Designing a minibinder for a Methanosarcina CARDB domain-containing protein

The target is a CARDB domain-containing protein from Methanosarcina, or possibly one domain of it: MTPDEGEYSSVSVEDIEVKSLSEEYSTPSSEGKGDVLNVTACIINADKADSSALLILFELKNTDSSEPSSSREVATKNVELDSIKGRSMLYQSVQLTVPGPGTYDIDVFVSEEGKTPSTGLGMVFLVGEEGEVGTF

We start from this 68-residue minibinder: MIIEIEVGELSLKEILKVVEELKKYVKENISDSLVEVLINDGKRLFILDYEKDIYGEVPSVTLKYRRQ

Computed backbone of the complex, before any changes:
């Protein structure tokens, strides 16, 4: 049955950027715990046509947890969009709160109504004692 | 230069240990200043793009991956 494997979406997550809001103000947070992260996903529509409706899912998880992936969740946000114009990019930001210093991973998925989603993009990062976002 | 590695299914913590070892390997054994490492664990493709600095040191990078 040819229609049962719907067309793959040309909308995909191209990049993820994570910044601490404390770091953005260049002042270490005295509260360290519960820092708010600004997570920005770059979403691209590679098709000529405007996209259908989109759902962007941000899933933040504790990388240090020994629990299975679905049980490591720290925070989740959904964003609904009507469309991304053909051959265009959109930067979508959300704020997510981490409970403290540690290692975290963020997965970002985008699904387009009526189409098979492209693969998502993930990123692993550190949050330091002063809320700074670290690399490896 | 492009280095491609296949590993068995690993946790992200285990992948981070692999990344640490690869960073050391690239510093010590690869003369190219631009090195891309691809790690495939069967469910994710990790992409690491290193650019050695003027002293030959390998900088820290974000660890990003595509899910399969």

Every structure and every verdict on binding here comes from computation rather than experiment.

Our first round is L63E, on the binder's fourth strand, where the leucine lies against target V124 and shares a backbone hydrogen bond with it. The swap is predicted to destabilize the complex severely. No reliable bound arrangement emerges, plausibly because a charge is costly to bury against valine. The starting design remains the current lead.

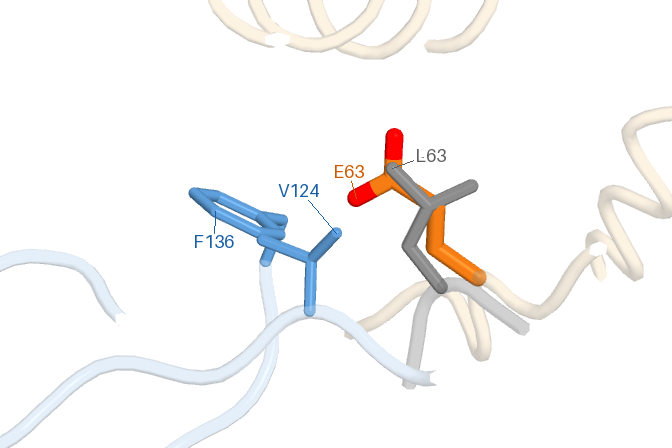
Binder swap L63E near target V124 and F136, with the old side chain gray, the new one orange and target residues blue. Dashes in these pictures mark polar contacts in a single prediction; the text counts only contacts that most of the models share.

On the same strand, we try S60L with V61L. The serine touches target T135 and F136, and the valine pairs its backbone with F136. Predicted stability is about unchanged, and neither swap is kept. Binder L60 touches target F136 and makes a backbone hydrogen bond to T135, but L61 only grazes T135, and some packing on target M123 and V124 disappears. Gains and losses may simply cancel.

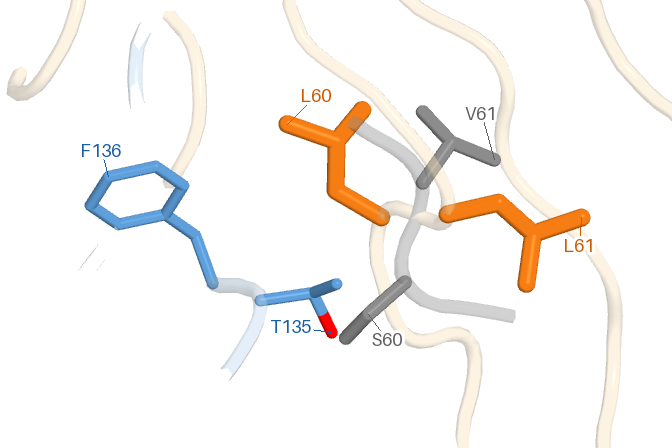
Binder swaps S60L and V61L beside target T135 and F136.

Farther along that strand comes Y65L. The tyrosine hydrogen-bonds to target D107, pairs its backbone with G122, and covers G122, M123 and V124. Here we get a large predicted destabilization, so tyrosine stays. The variant cannot be placed on the target with confidence. Leucine probably lacks both the reach and the polar tip that this partly acidic site favors.

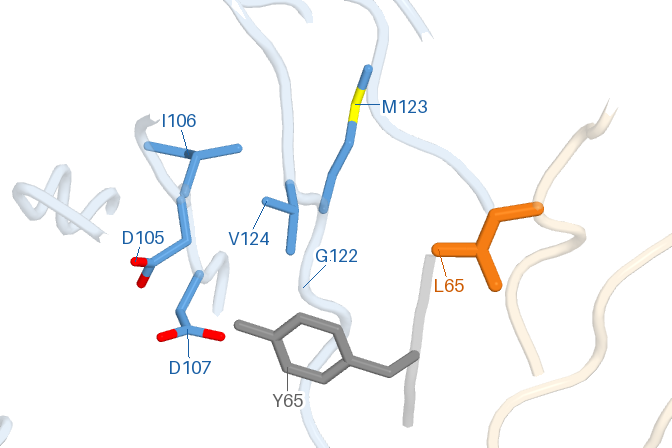
Binder swap Y65L, laid onto the earlier design's pose, with target D105 to D107 and G122 to V124.

Now we move to the binder's first helix for L12I and L16M. L12 rests against target T63, D105 and V124, and L16 against V124 and F136. Together, the swaps are predicted to stabilize the complex, and both enter the current lead. I12 retains target T63 and V124, while M16 touches T103 and F136. Binder Y65 gains a hydrogen bond to target D105, although binder S60 and T62 lose packing. The reshaped hydrophobic pair may seat the helix better, but we cannot credit either swap alone.

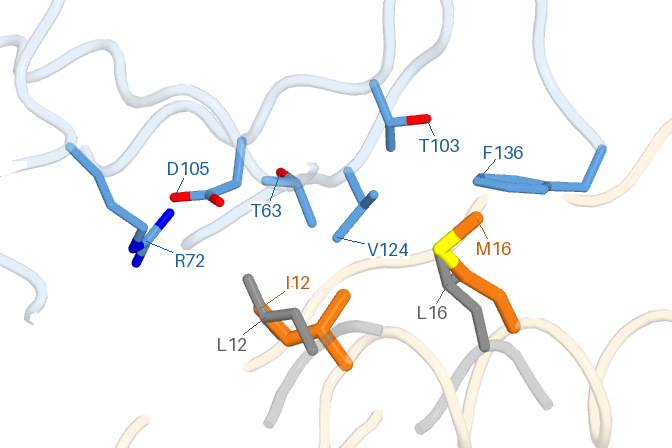
Binder swaps L12I and L16M among target T63, R72, T103, D105, V124 and F136.

M16Y then replaces that methionine, which touches target T103 and F136. The complex is predicted to be destabilized, and we keep methionine. Y16 holds both contacts and adds target V124, but binder I12 loses V124, and binder K13 loses its packing and hydrogen bond with target D64. Perhaps the bulky ring pushes its helix neighbors out of place.

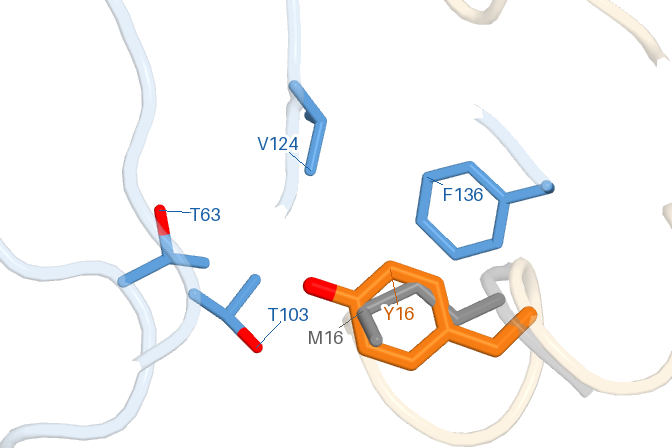
Binder swap M16Y with target T63, T103, V124 and F136.

Next is E21I, at a first-helix position with no lasting target contact. This is predicted to destabilize the complex and is dropped. Isoleucine makes no lasting contact either. Binder K13 and K23 lose hydrogen bonds to the backbone of target D64 and F136, respectively, while binder T62 gains contact with target M123. The effect appears to be indirect.

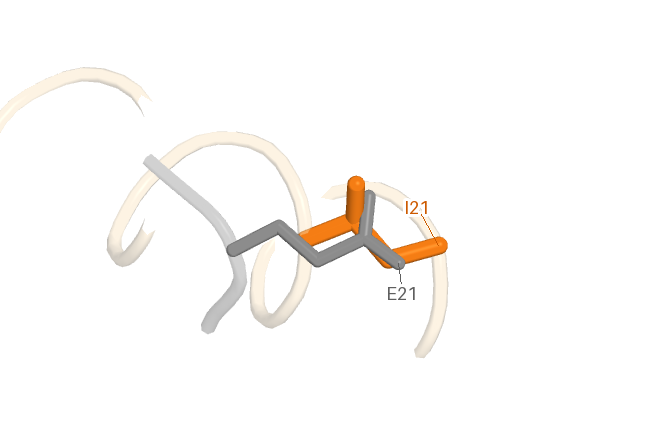
Binder swap E21I, with no target residue near enough to draw.

Back on the fourth strand, consider R67F. The arginine forms a salt bridge with target D107 and a backbone hydrogen bond to T119, and sits near the positive charge of target K61. The prediction is a stabilized complex, so F67 joins the current lead. It lies against target D107, F109 and G120, keeps the T119 bond and adds backbone pairing with G120. Target D105 regains contact with binder I12 and loses its bond to binder Y65. Aromatic packing and relief from charge repulsion likely outweigh the lost salt bridge.

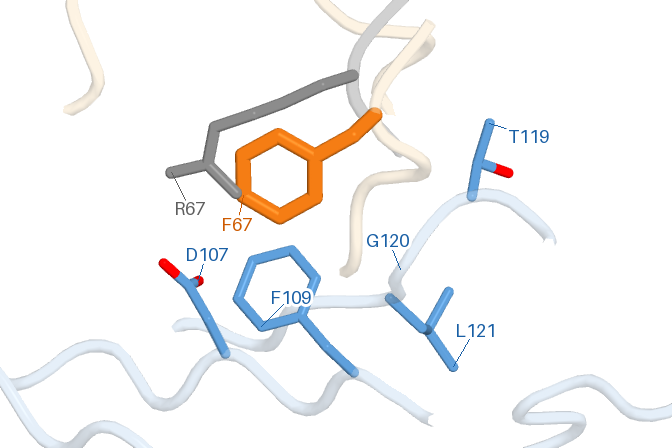
Binder swap R67F with target D107, F109, T119, G120 and L121.

The next round combines M16N on the helix with V61H on the strand. The methionine touches target T103 and F136, and the valine pairs its backbone with F136. The combination is predicted to destabilize the complex sharply, and we discard it. N16 only brushes target T103 and V124, and H61 hardly meets F136. Polar side chains probably suit this hydrophobic patch poorly, though their separate effects are unknown.

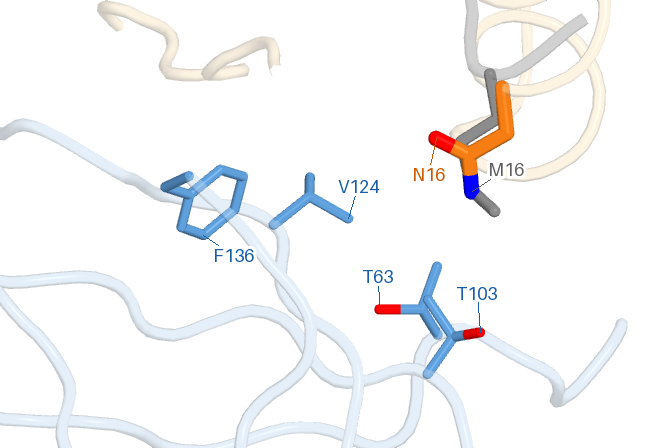
Binder swap M16N with target T63, T103, V124 and F136.

E36R reverses a charge on the binder's second strand, where the glutamate has no persistent partner on the target. The swap is predicted to neither stabilize nor destabilize the complex appreciably, and the current lead stands. Arginine finds no partner either, which may explain the indifference.

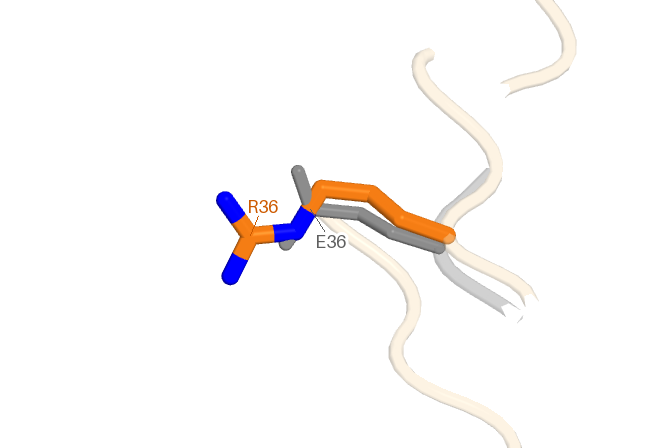
Binder swap E36R, with no target residue within drawing range.

I54E puts a charge in a binder loop, replacing an isoleucine that does not consistently touch the target. We see essentially no change in predicted stability and leave the swap behind. The glutamate also stays out of the interface, so its charge presumably matters little there.

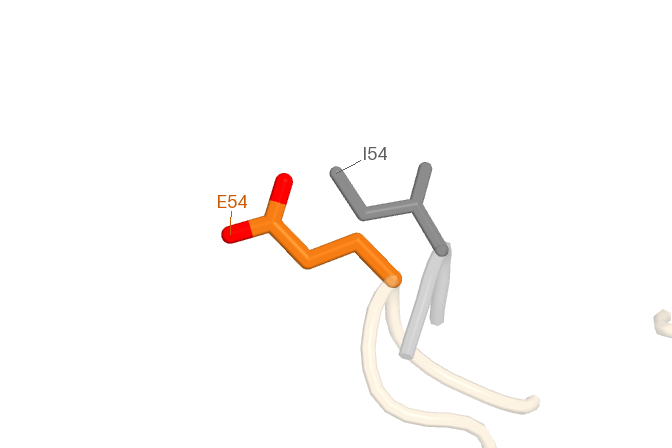
Binder swap I54E, with no target residue close enough to show.

Now take I12D together with Y65W. On the helix, I12 touches target T63, D105 and V124, while on the strand Y65 bonds to target D107 and covers G122 through V124. Strong destabilization is predicted, and neither swap survives. D12 puts a negative charge beside target D105. W65 keeps the backbone pairing and much of the packing but loses the D107 bond. Binder K13 also releases target D64, and binder M16 releases T103. Repulsion and the missing hydroxyl could both contribute.

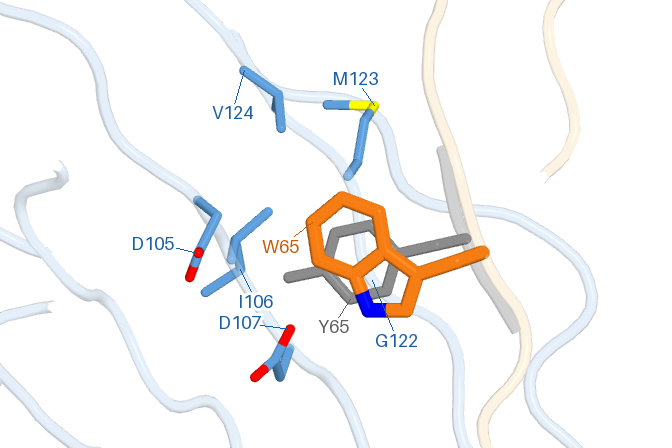
Binder swap Y65W with target D105 to D107 and G122 to V124.

M16L restores the helix's original leucine, this time alongside Y50F on the third strand. The methionine contacts target T103 and F136, whereas the tyrosine has no regular target contact. This pair is predicted to stabilize the complex, and both swaps carry forward. L16 touches target F136, binder L63 loses its own contact with F136, and F50 stays off the interface. These contacts do not explain the gain or tell us which swap supplies it.

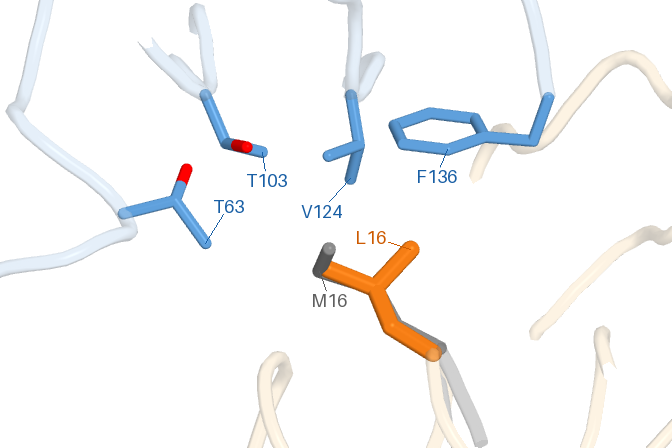
Binder swap M16L with target T63, T103, V124 and F136.

What about Y65K? The strand tyrosine lies across target D107 and G122 through V124, hydrogen-bonding to D107. Lysine is predicted to destabilize the complex, so the current lead holds. K65 forms salt bridges with target D105 and D107 and keeps its G122 contacts, but gives up M123 and V124. Binder L63 and F67 gain packing, while binder I12 loses target D105 and K13 loses target D64. Charge pairing seems to be only a partial substitute for the ring.

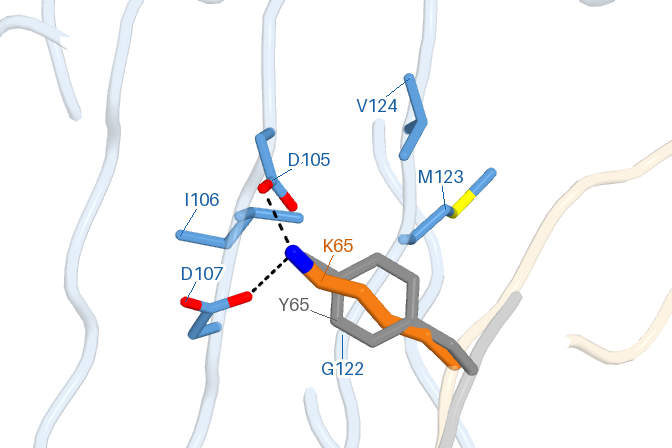
Binder swap Y65K near target D105, D107, G122, M123 and V124.

We next pair K13Y on the helix with Y65I on the strand. The lysine touches target D64 and bonds to its backbone, and the tyrosine still spans target D107 and G122 through V124. The swaps are predicted to destabilize the complex greatly and are set aside. Y13 merely skims target S65. I65 keeps the G122 backbone pairing and V124 contact but misses D107, and binder I12 loses target D105. Losses at both sites probably add up.

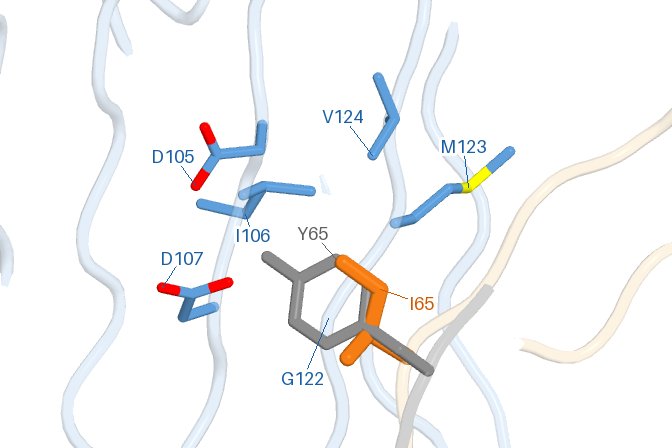
Binder swap Y65I beside target D105 to D107 and G122 to V124.

P59A changes a fourth-strand proline that has no sustained contact with the target. Alanine is predicted to stabilize the complex and becomes part of the current lead. It makes no sustained contact itself, while binder S60 loses a hydrogen bond to target T135 and binder R66 loses contact with T119. The contacts offer no explanation, although removing proline's backbone constraint might let the strand settle more comfortably.

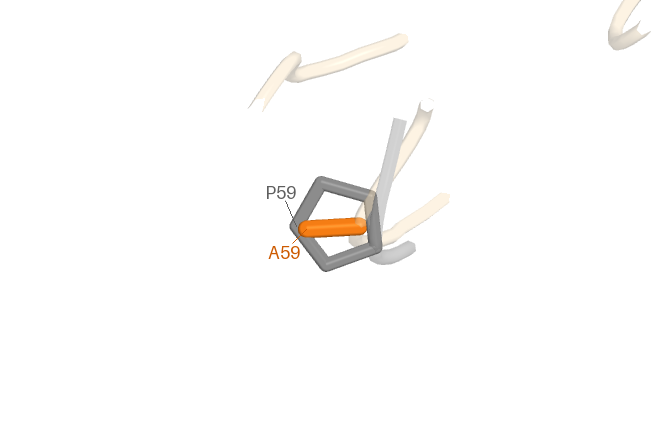
Binder swap P59A, with no target residue near enough to appear.

On the helix, K13Y now comes with L16I. The lysine holds target D64, and the leucine lies against target V124 and F136. A destabilized complex is predicted, so we retain K13 and L16. Y13 scarcely reaches target T63, and I16 keeps F136 but not V124, although binder L63 picks up F136. The lost hydrogen bond, isoleucine's different branching, or both may be responsible.

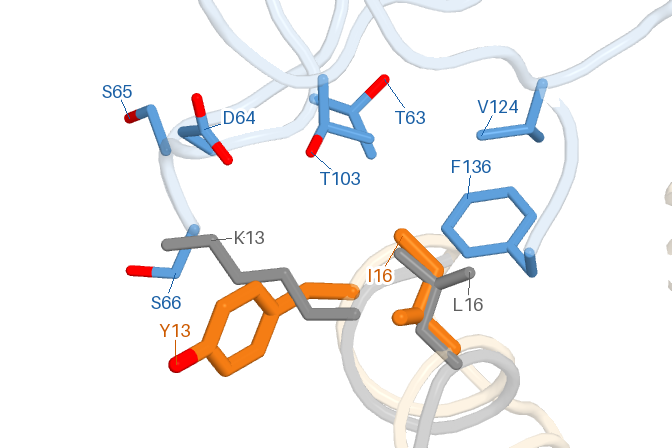
Binder swaps K13Y and L16I with target T63 to S66, T103, V124 and F136.

Y65T puts threonine in place of the strand tyrosine that bonds to target D107 and covers G122 through V124. It is predicted to destabilize the complex substantially and is not adopted. T65 retains only the backbone pairing with G122, while binder F67 adds contact with target L121. A hydroxyl on so short a side chain apparently cannot reach D107, and the ring's packing is gone too.

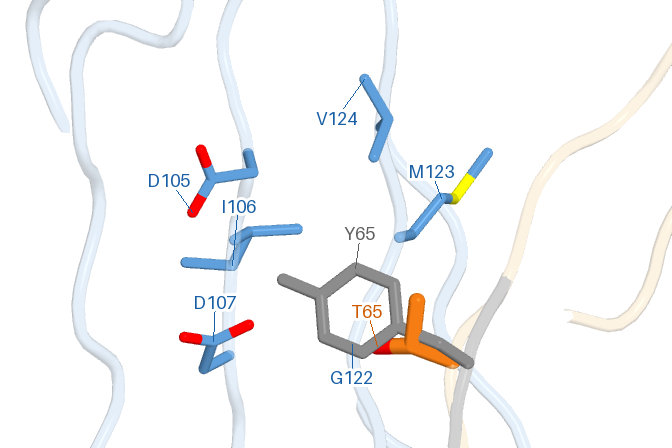
Binder swap Y65T with target D105, D107, G122, M123 and V124.

Then we try K13H with V61I. The helix lysine touches and bonds to target D64, and the strand valine rests on target F136 and pairs with its backbone. These swaps are predicted to destabilize the complex, leaving the current lead unchanged. H13 bonds to the backbone of target T63 instead. I61 preserves the valine's contacts, but binder K23 loses its bond to target F136. The altered helix contacts may account for the decline, though we cannot assign it to one swap.

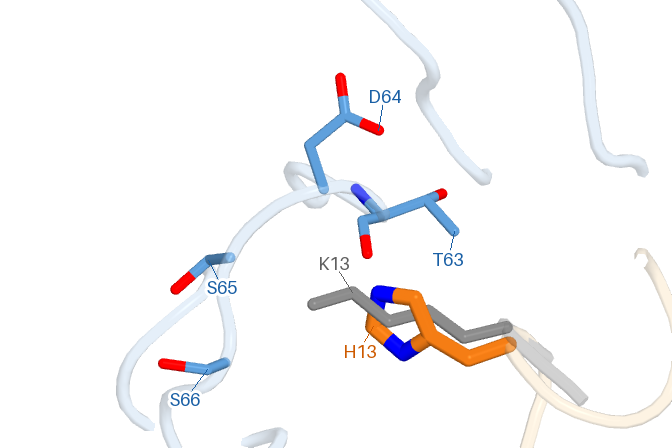
Binder swap K13H beside target T63, D64, S65 and S66.

The best design overall carries L12I, Y50F, P59A and R67F, with position 16 back at leucine. Its interface is modelled with confidence, and the complex is predicted to be far more stable than the one we started with.

Here is its sequence: MIIEIEVGELSIKEILKVVEELKKYVKENISDSLVEVLINDGKRLFILDFEKDIYGEVASVTLKYRFQ

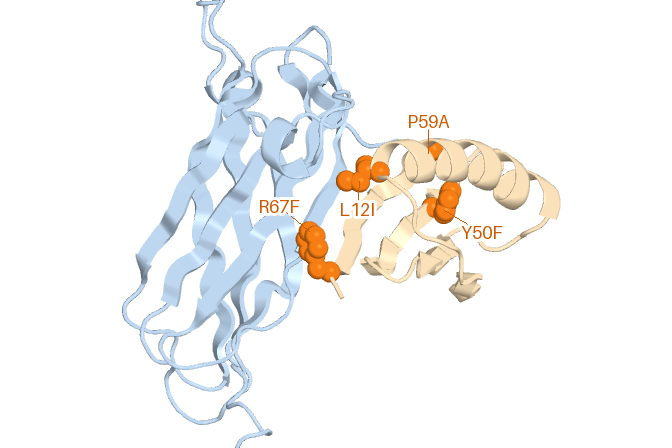
The whole final complex, with the target pale blue, the binder pale orange and side chains that differ from the start as orange spheres.

So what does this target want? The predictions favor a binder strand whose positions 61, 63, 65 and 67 pair with the backbone of target F136, V124, G122 and G120, respectively. They favor valine at 61 and leucine at 63 for hydrophobic packing, tyrosine at 65 for a broad ring whose hydroxyl reaches target D107, and phenylalanine over arginine at 67, beside target F109. In between, binder K64 forms a salt bridge with target D15 and binder R66 bonds to the backbone of target V13, though no round tests either.

On the binder's helix, the predictions favor medium-sized hydrophobic side chains, I12 and L16, over the patch around target V124 and F136, with lysines at 13 and 23 reaching the backbone of target D64 and F136. They argue against a negative charge at binder position 63, a bulky ring at 16 and replacing Y65. Less directly, since those swaps come in pairs, they discourage an acid at 12, polar residues at 16 and 61, and rings at 13. Even away from direct contact, the choice can matter, as the predictions prefer alanine to proline at binder position 59 and glutamate to isoleucine at 21.